The target was a DUF86 domain-containing protein from a Candidatus Bathyarchaeota archaeon.

Target sequence: MAAEIAEMHETTALLSIRKREDFRENLIESIEEILSFSKVILNFLELNTPFKKSRIIECPDVFSCELEDLFGDSARGIEDLILDRLYKKINIKYEKDRNKKFEEYVHDALKLYIEYY

Starting minibinder sequence: SPFRFHELMIPIYEEKAKQHPDPEKAAEMREILKEIKEIVDGVKAAGKDPSVETVLELADKLARLFELAQ

The two are predicted to dock like this:
């Protein structure tokens, strides 16, 4: 009984880790598809800022902040394109809300992705 | 500055163009660098941040520079 419950918890945890990895890859791909030169841009951010690709889904606000520093007011529009692509990749409807931040969209999408897939 | 990244990249690719062994690629790189500078200078003179379309256009030009520098 206890060993079987512990095994079920370990399997659920491994599945959640796999889904998070898949979601991170989908987000990175969305950035790369929207913004040419993004591999160099992301590497530059990793070398010069607190940004890490490996932590982009845990701290999407860091990415958003650094994108704003790089591109100013246009960062919001670029983020909108990235989110539209991400939501299409995970087959969720992207409903724009001008009061909602980039990190909130990412966290909401991740939550639905883990729950649904 | 919304052009901080571009201003860091320009001198790097200017040097790469100077050292490029293929004169046709070097000439194309110099032309692209001229276009980037003109876009950046024009947006600065307008006193506003670049549009999304301008950021994407500059990114495309930098991507072409990277490809040529290979």
């Amino acid at each position: 009984m206890a060993a079987e419950i512990a095994e079920m918890h370990e399997t659920t945890a491994l599945l959640s880790i796999r889904k998070r990895e898949d979601f991170r890859e989908n987000l990175i791909e969305s950035i790369e598809e929207i913004l040419s030169f993004s591999k160099v841009i992301l590497n530059f951010l990793e070398l010069n800022t607190p940004f890490k690709k490996s932590r982009i889904i845990e701290c999407p606000d860091v990415f958003s902040c650094e994108l704003e520093d790089l591109f100013g007011d246009s960062a919001r529009g670029i983020e909108d394109l990235i989110l539209d692509r991400l939501y299409k990749k995970i087959n969720i409807k992207y409903e724009k809300d001008r009061n909602k931040k980039f990190e909130e969209y990412v966290h909401d999408a991740l939550k639905l992705y883990i729950e649904y897939y | 500055s919304p052009f901080r990244f571009h201003e860091l990249m320009i001198p790097i690719y200017e040097e790469k163009a100077k050292q490029h062994p293929d004169p046709e690629k070097a000439a194309e790189m110099r032309e692209i660098l001229k276009e980037i500078k003109e876009i950046v200078d024009g947006v600065k003179a307008a006193g506003k941040d670049p549009s999304v379309e301008t950021v994407l256009e500059l990114a495309d030009k930098l991507a072409r520079l990277f490809e040529l520098a290979q």

All structures and effects on binding were predicted by computer, not measured.

## Variant 1: Ser1→Trp

Ser1, at the binder's N-terminus, only grazed target Asp69 and Leu70. Its replacement with tryptophan was predicted to be damaging relative to the starting design, which remained the template (the best design so far). The large ring merely brushed Asp69, and binder His6 lost contact with target Phe71, suggesting bulk that found no useful partner.

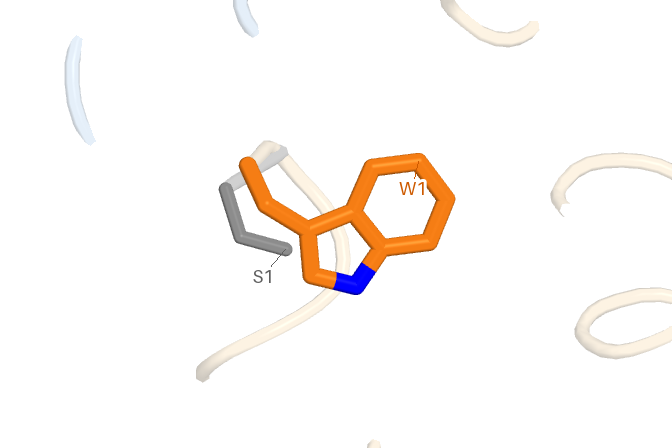
Ser1→Trp, with the old side chain gray and the new one orange; target residues, blue in close-ups, were too distant to draw here. Only one of the repeated predictions is pictured each time, with dashes for its possible hydrogen bonds; the description keeps to bonds found in a majority of the models.

## Variant 2: Phe5→Tyr

Phe5, in binder helix 1, sat among target Phe37, Ile41, Phe44 and Leu70. Tyrosine here was predicted to be severely damaging. It kept those neighbours, but binder His6 and Met9 lost their respective contacts with target Phe71 and Phe37. The added hydroxyl was probably costly to bury in such nonpolar surroundings.

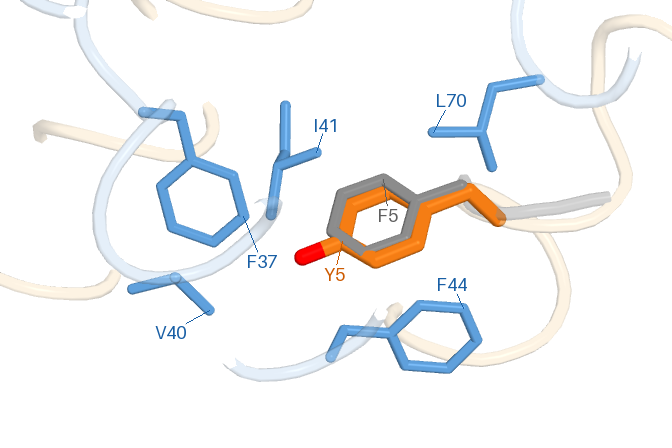
Phe5→Tyr with target Phe37, Val40, Ile41, Phe44 and Leu70.

## Variant 3: Ala63→Gly

In binder helix 3, Ala63 rested against target Ser36 and Phe37. Removing its methyl group was predicted to be damaging. Glycine scarcely reached Phe37, and binder Ala59 left Ser36, although binder Leu56 picked up target Ile34. Lost packing and glycine's poor helix propensity may both have contributed.

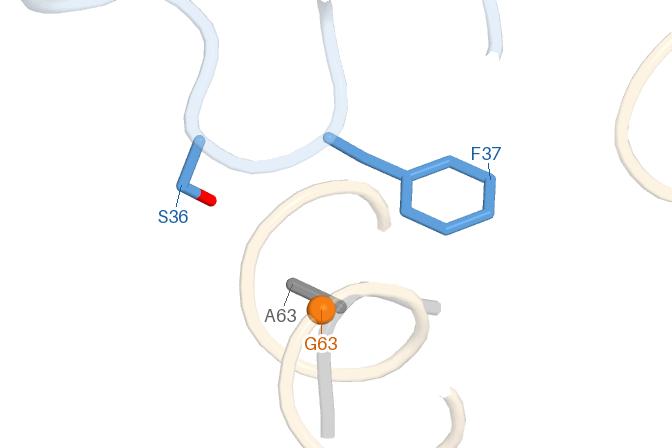
Ala63→Gly with target Ser36 and Phe37.

## Variant 4: Ala59→Ser

One helical turn earlier, binder Ala59 touched Ser36 in a target loop. Serine was predicted to be tolerated, with no clear change. It formed hydrogen bonds to Ser36, including its backbone, and to the backbone of target Phe37. These may only have repaid the cost of taking a hydroxyl out of water.

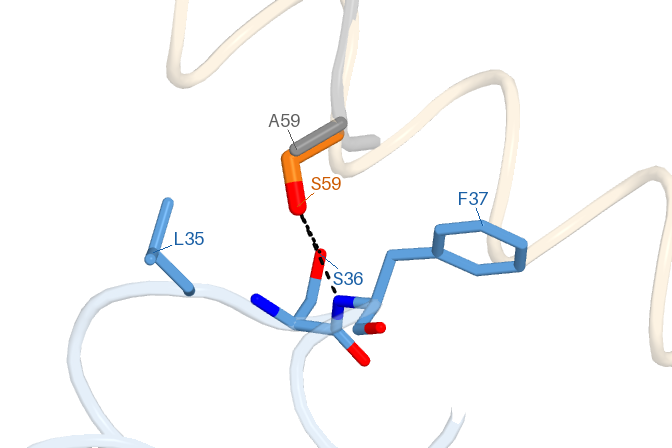
Ala59→Ser with target Leu35, Ser36 and Phe37.

## Variant 5: Ala59→Asn

The template still had Ala59 against target Ser36, and replacing it with asparagine was predicted to be neutral. Asn59 leaned on target Phe71 instead of bonding to the loop. Binder Arg4 gained a salt bridge to target Asp69, while binder Pro2 and Asp49 lost contacts, so gains and losses perhaps cancelled.

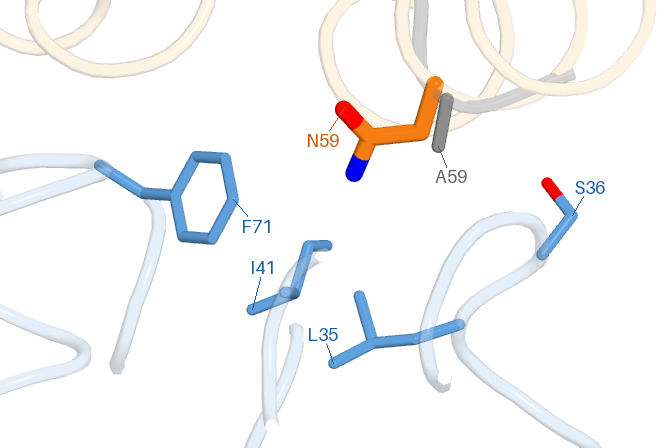
Ala59→Asn with target Leu35, Ser36, Ile41 and Phe71.

## Variant 6: Val52→Leu

Val52, early in binder helix 3, lay against target Ser74 and Gly77, and its backbone hydrogen-bonded to Ser74. Leucine was predicted to be tolerated, without benefit. The longer side chain reached target Gly77, Ile78 and Leu81 but gave up Ser74. With contacts also shifting elsewhere, this looked like an even trade.

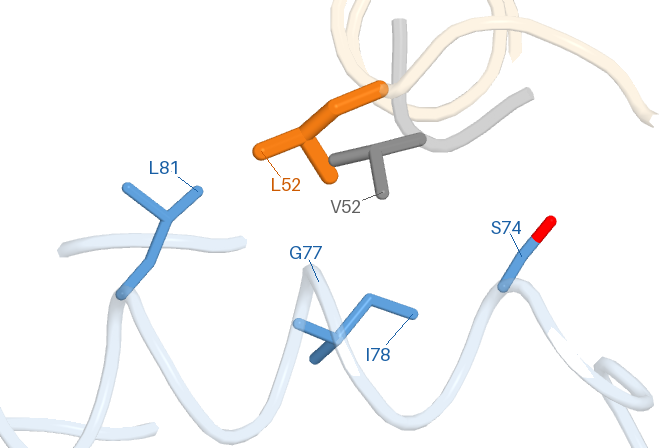
Val52→Leu with target Ser74, Gly77, Ile78 and Leu81.

## Variant 7: Leu8→Met

Leu8, in binder helix 1, met target Phe44. The prediction for methionine was essentially unchanged, and leucine stayed. Met8 touched the same ring, apparently serving as an equivalent hydrophobic partner.

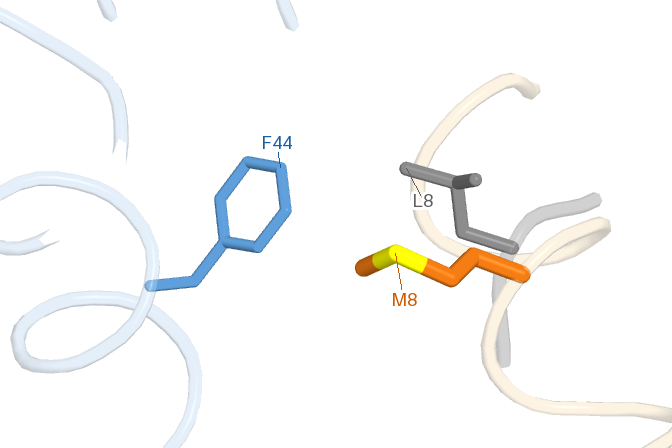
Leu8→Met with target Phe44.

## Variant 8: Asp49→Arg

Asp49, in a binder loop, lay against target Asp73 and hydrogen-bonded to its backbone, despite their shared negative charge. Reversing the charge with arginine was predicted to be damaging. Arg49 still touched Asp73 but lost the hydrogen bond, and contacts rearranged across the interface. That bond may have mattered more than relief of the repulsion.

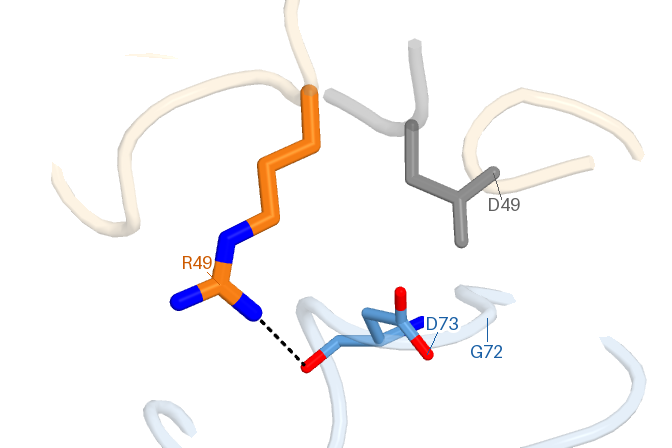
Asp49→Arg with target Gly72 and Asp73.

## Variant 9: Ser1→Ile

The binder's terminal Ser1, in slight contact with target Asp69 and Leu70, was next changed to isoleucine. This replacement was predicted to be damaging. Ile1 settled against Asp69, a charged residue with little to offer a hydrocarbon. As with tryptophan, a bulky hydrophobic side chain seemed ill suited to this position.

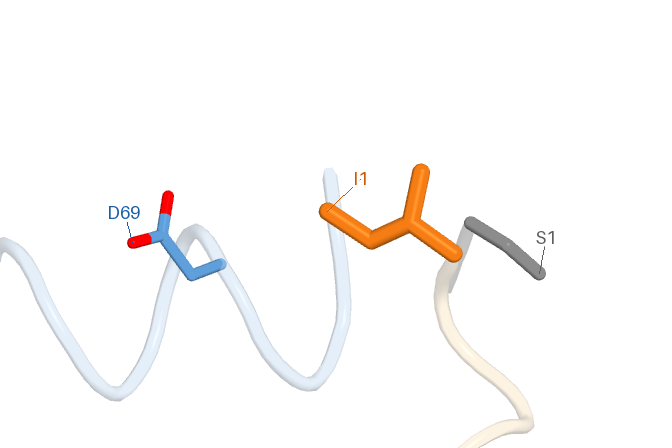
Ser1→Ile with target Asp69.

## Variant 10: Ala59→Asp

Aspartate took the place of Ala59, the binder helix 3 residue resting on target Ser36. It was predicted to be strongly advantageous, and this variant became the template. Asp59 fitted against target Leu35 and Phe37 and hydrogen-bonded to the backbone of Ser36 and Phe37. Binder Leu56 also reached target Ile34.

Serine had produced that Ile34 contact and bonded to the same stretch of backbone without benefit, so the kind of bonding group probably mattered. A charged carboxylate is an especially good acceptor for neighbouring backbone NH groups, which could explain its advantage over both serine and the similarly sized but neutral asparagine.

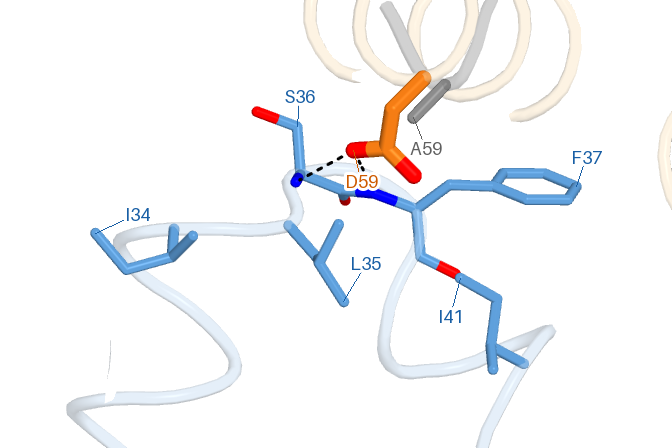
Ala59→Asp with target Ile34, Leu35, Ser36, Phe37 and Ile41.

## Variant 11: Leu8→Ile

In helix 1 of the new template, Leu8, which contacted target Phe44, was exchanged for its isomer isoleucine. The replacement was predicted to be advantageous and was carried forward with Asp59. Ile8 had the same partner, so the contacts did not explain the gain. Branching nearer the backbone may have fitted the ring better than leucine or methionine did.

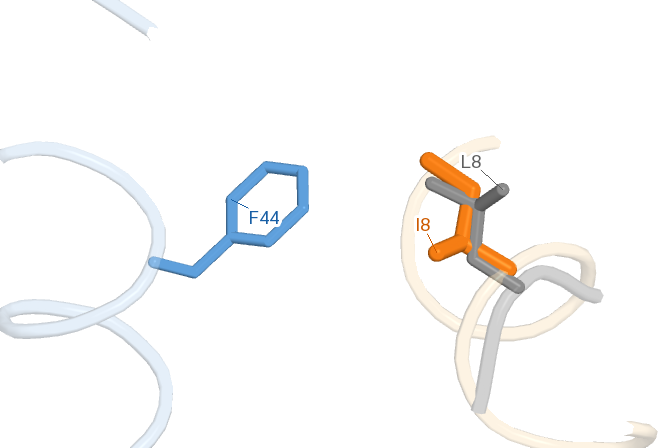
Leu8→Ile with target Phe44.

## Variant 12: Asp59→Ala

Binder Asp59 touched target Leu35 and Phe37 and bonded to the backbone of Ser36 and Phe37. Restoring alanine, with Ile8 now present, was predicted to be severely damaging. Ala59 only rested on Ser36, and contacts gained by binder Pro2, Asp49 and Val52 did not compensate. This supported an anchoring role for the carboxylate, which the template kept.

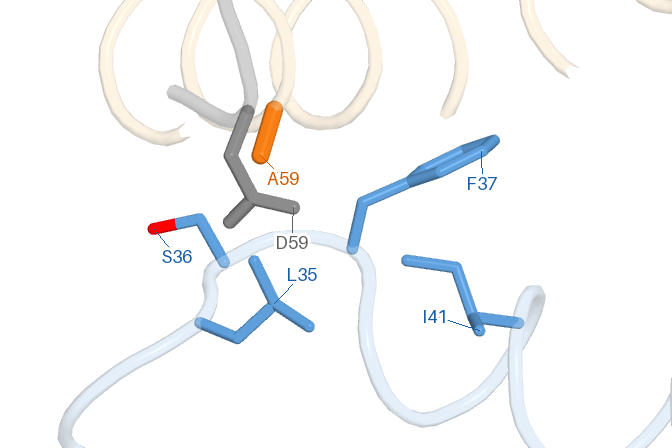
Asp59→Ala with target Leu35, Ser36, Phe37 and Ile41.

## Variant 13: Phe66→Leu

Late in binder helix 3, Phe66 lay against target Phe37 and Val40. Leucine was predicted to be tolerated but no better, so it was not kept. It held both partners, suggesting that an aromatic ring was not essential. Elsewhere, binder Pro2 regained target Phe71, and binder Asp49 regained target Asp73.

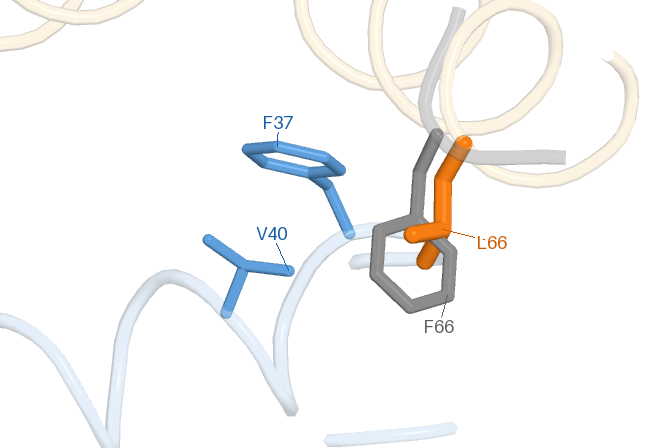
Phe66→Leu with target Phe37 and Val40.

## Variant 14: His6→Tyr

His6, in binder helix 1, rested on target Phe71. Predicted to be advantageous, tyrosine joined Ile8 and Asp59 in the template. Yet Tyr6 only skimmed Phe71. Binder Pro2 and Asp49 recovered their contacts with target Phe71 and Asp73, but they had also done so with Phe66→Leu, to no benefit. The contacts therefore left this gain unexplained.

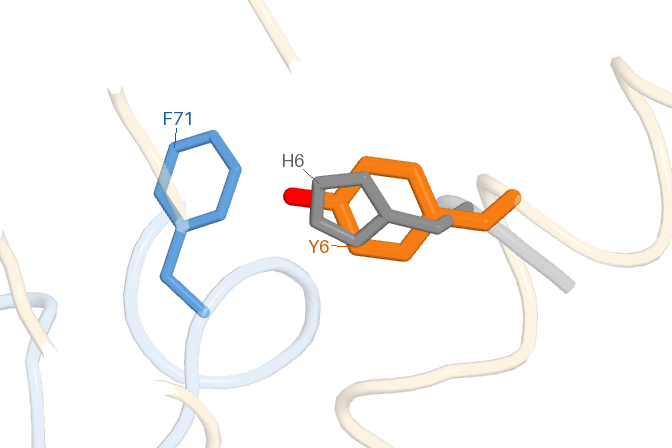
His6→Tyr with target Phe71.

## Variant 15: Asp49→Lys

Lysine replaced the binder's loop residue Asp49, which touched target Asp73 and bonded to its backbone. The variant was predicted to be damaging. Lys49 formed a salt bridge with Asp73, but the hydrogen bond disappeared, and binder Pro2 and Leu56 lost target Phe71 and Ile78, respectively. Together with the arginine result, this suggested that a short hydrogen-bond acceptor suited the site better than a long, positive side chain.

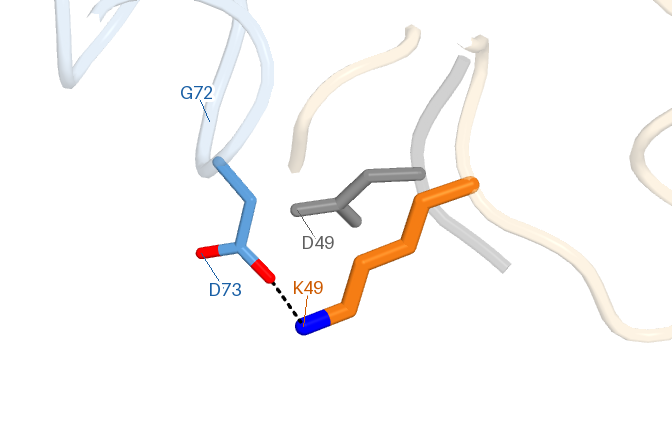
Asp49→Lys with target Gly72 and Asp73.

## Variant 16: Phe66→Met

Phe66, the binder helix 3 partner of target Phe37 and Val40, was changed to methionine. The predicted effect was neutral, and the template stayed as it was. Met66 kept Phe37 but lost Val40, implying that the latter contact contributed little.

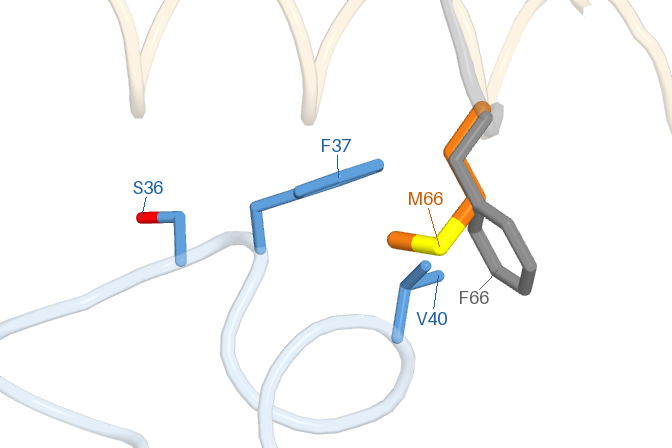
Phe66→Met with target Ser36, Phe37 and Val40.

## The resulting design

The best design carried His6→Tyr, Leu8→Ile and Ala59→Asp. It was predicted to bind far better than the starting design, and its interface was modelled with confidence.

Final sequence: SPFRFYEIMIPIYEEKAKQHPDPEKAAEMREILKEIKEIVDGVKAAGKDPSVETVLELDDKLARLFELAQ

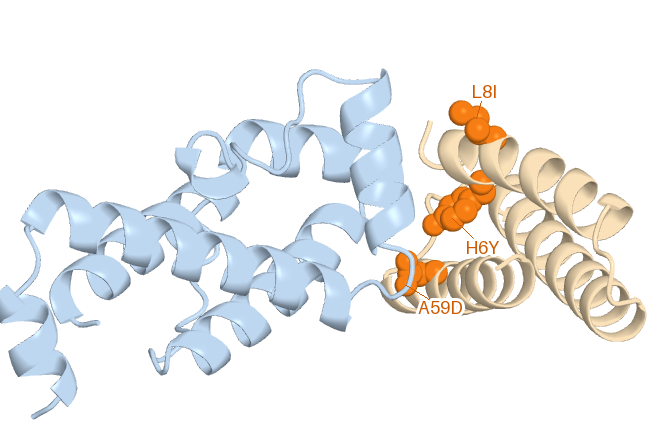
The whole final complex, with the target pale blue, the binder pale orange and the side chains that differ from the start as orange spheres.

The predictions favored a hydrophobic face combined with hydrogen bonds to the backbone of two target loops. The largest gain came from aspartate at binder position 59, facing target Ser36 and Phe37, where alanine, serine and asparagine all fell short. At position 49, aspartate bonded to the backbone of target Asp73 was preferred despite the like charges.

In binder helix 1, the predictions favored phenylalanine at position 5 among target Phe37, Ile41, Phe44 and Leu70, isoleucine at 8 against Phe44 and, for unclear reasons, tyrosine at 6. In helix 3, alanine suited position 63, while 52 accepted valine or leucine and 66 accepted phenylalanine, leucine or methionine. Binder Met9, Tyr13 and Leu62 also surrounded target Phe37, binder Val55 and Leu56 covered target Ile78, and binder Asp60 bonded to target Ser36, but these positions were not varied.

The predictions argued against a hydroxyl on the ring at binder position 5, glycine at 63, bulky hydrophobic residues at 1, and arginine or lysine at 49, even when a salt bridge formed.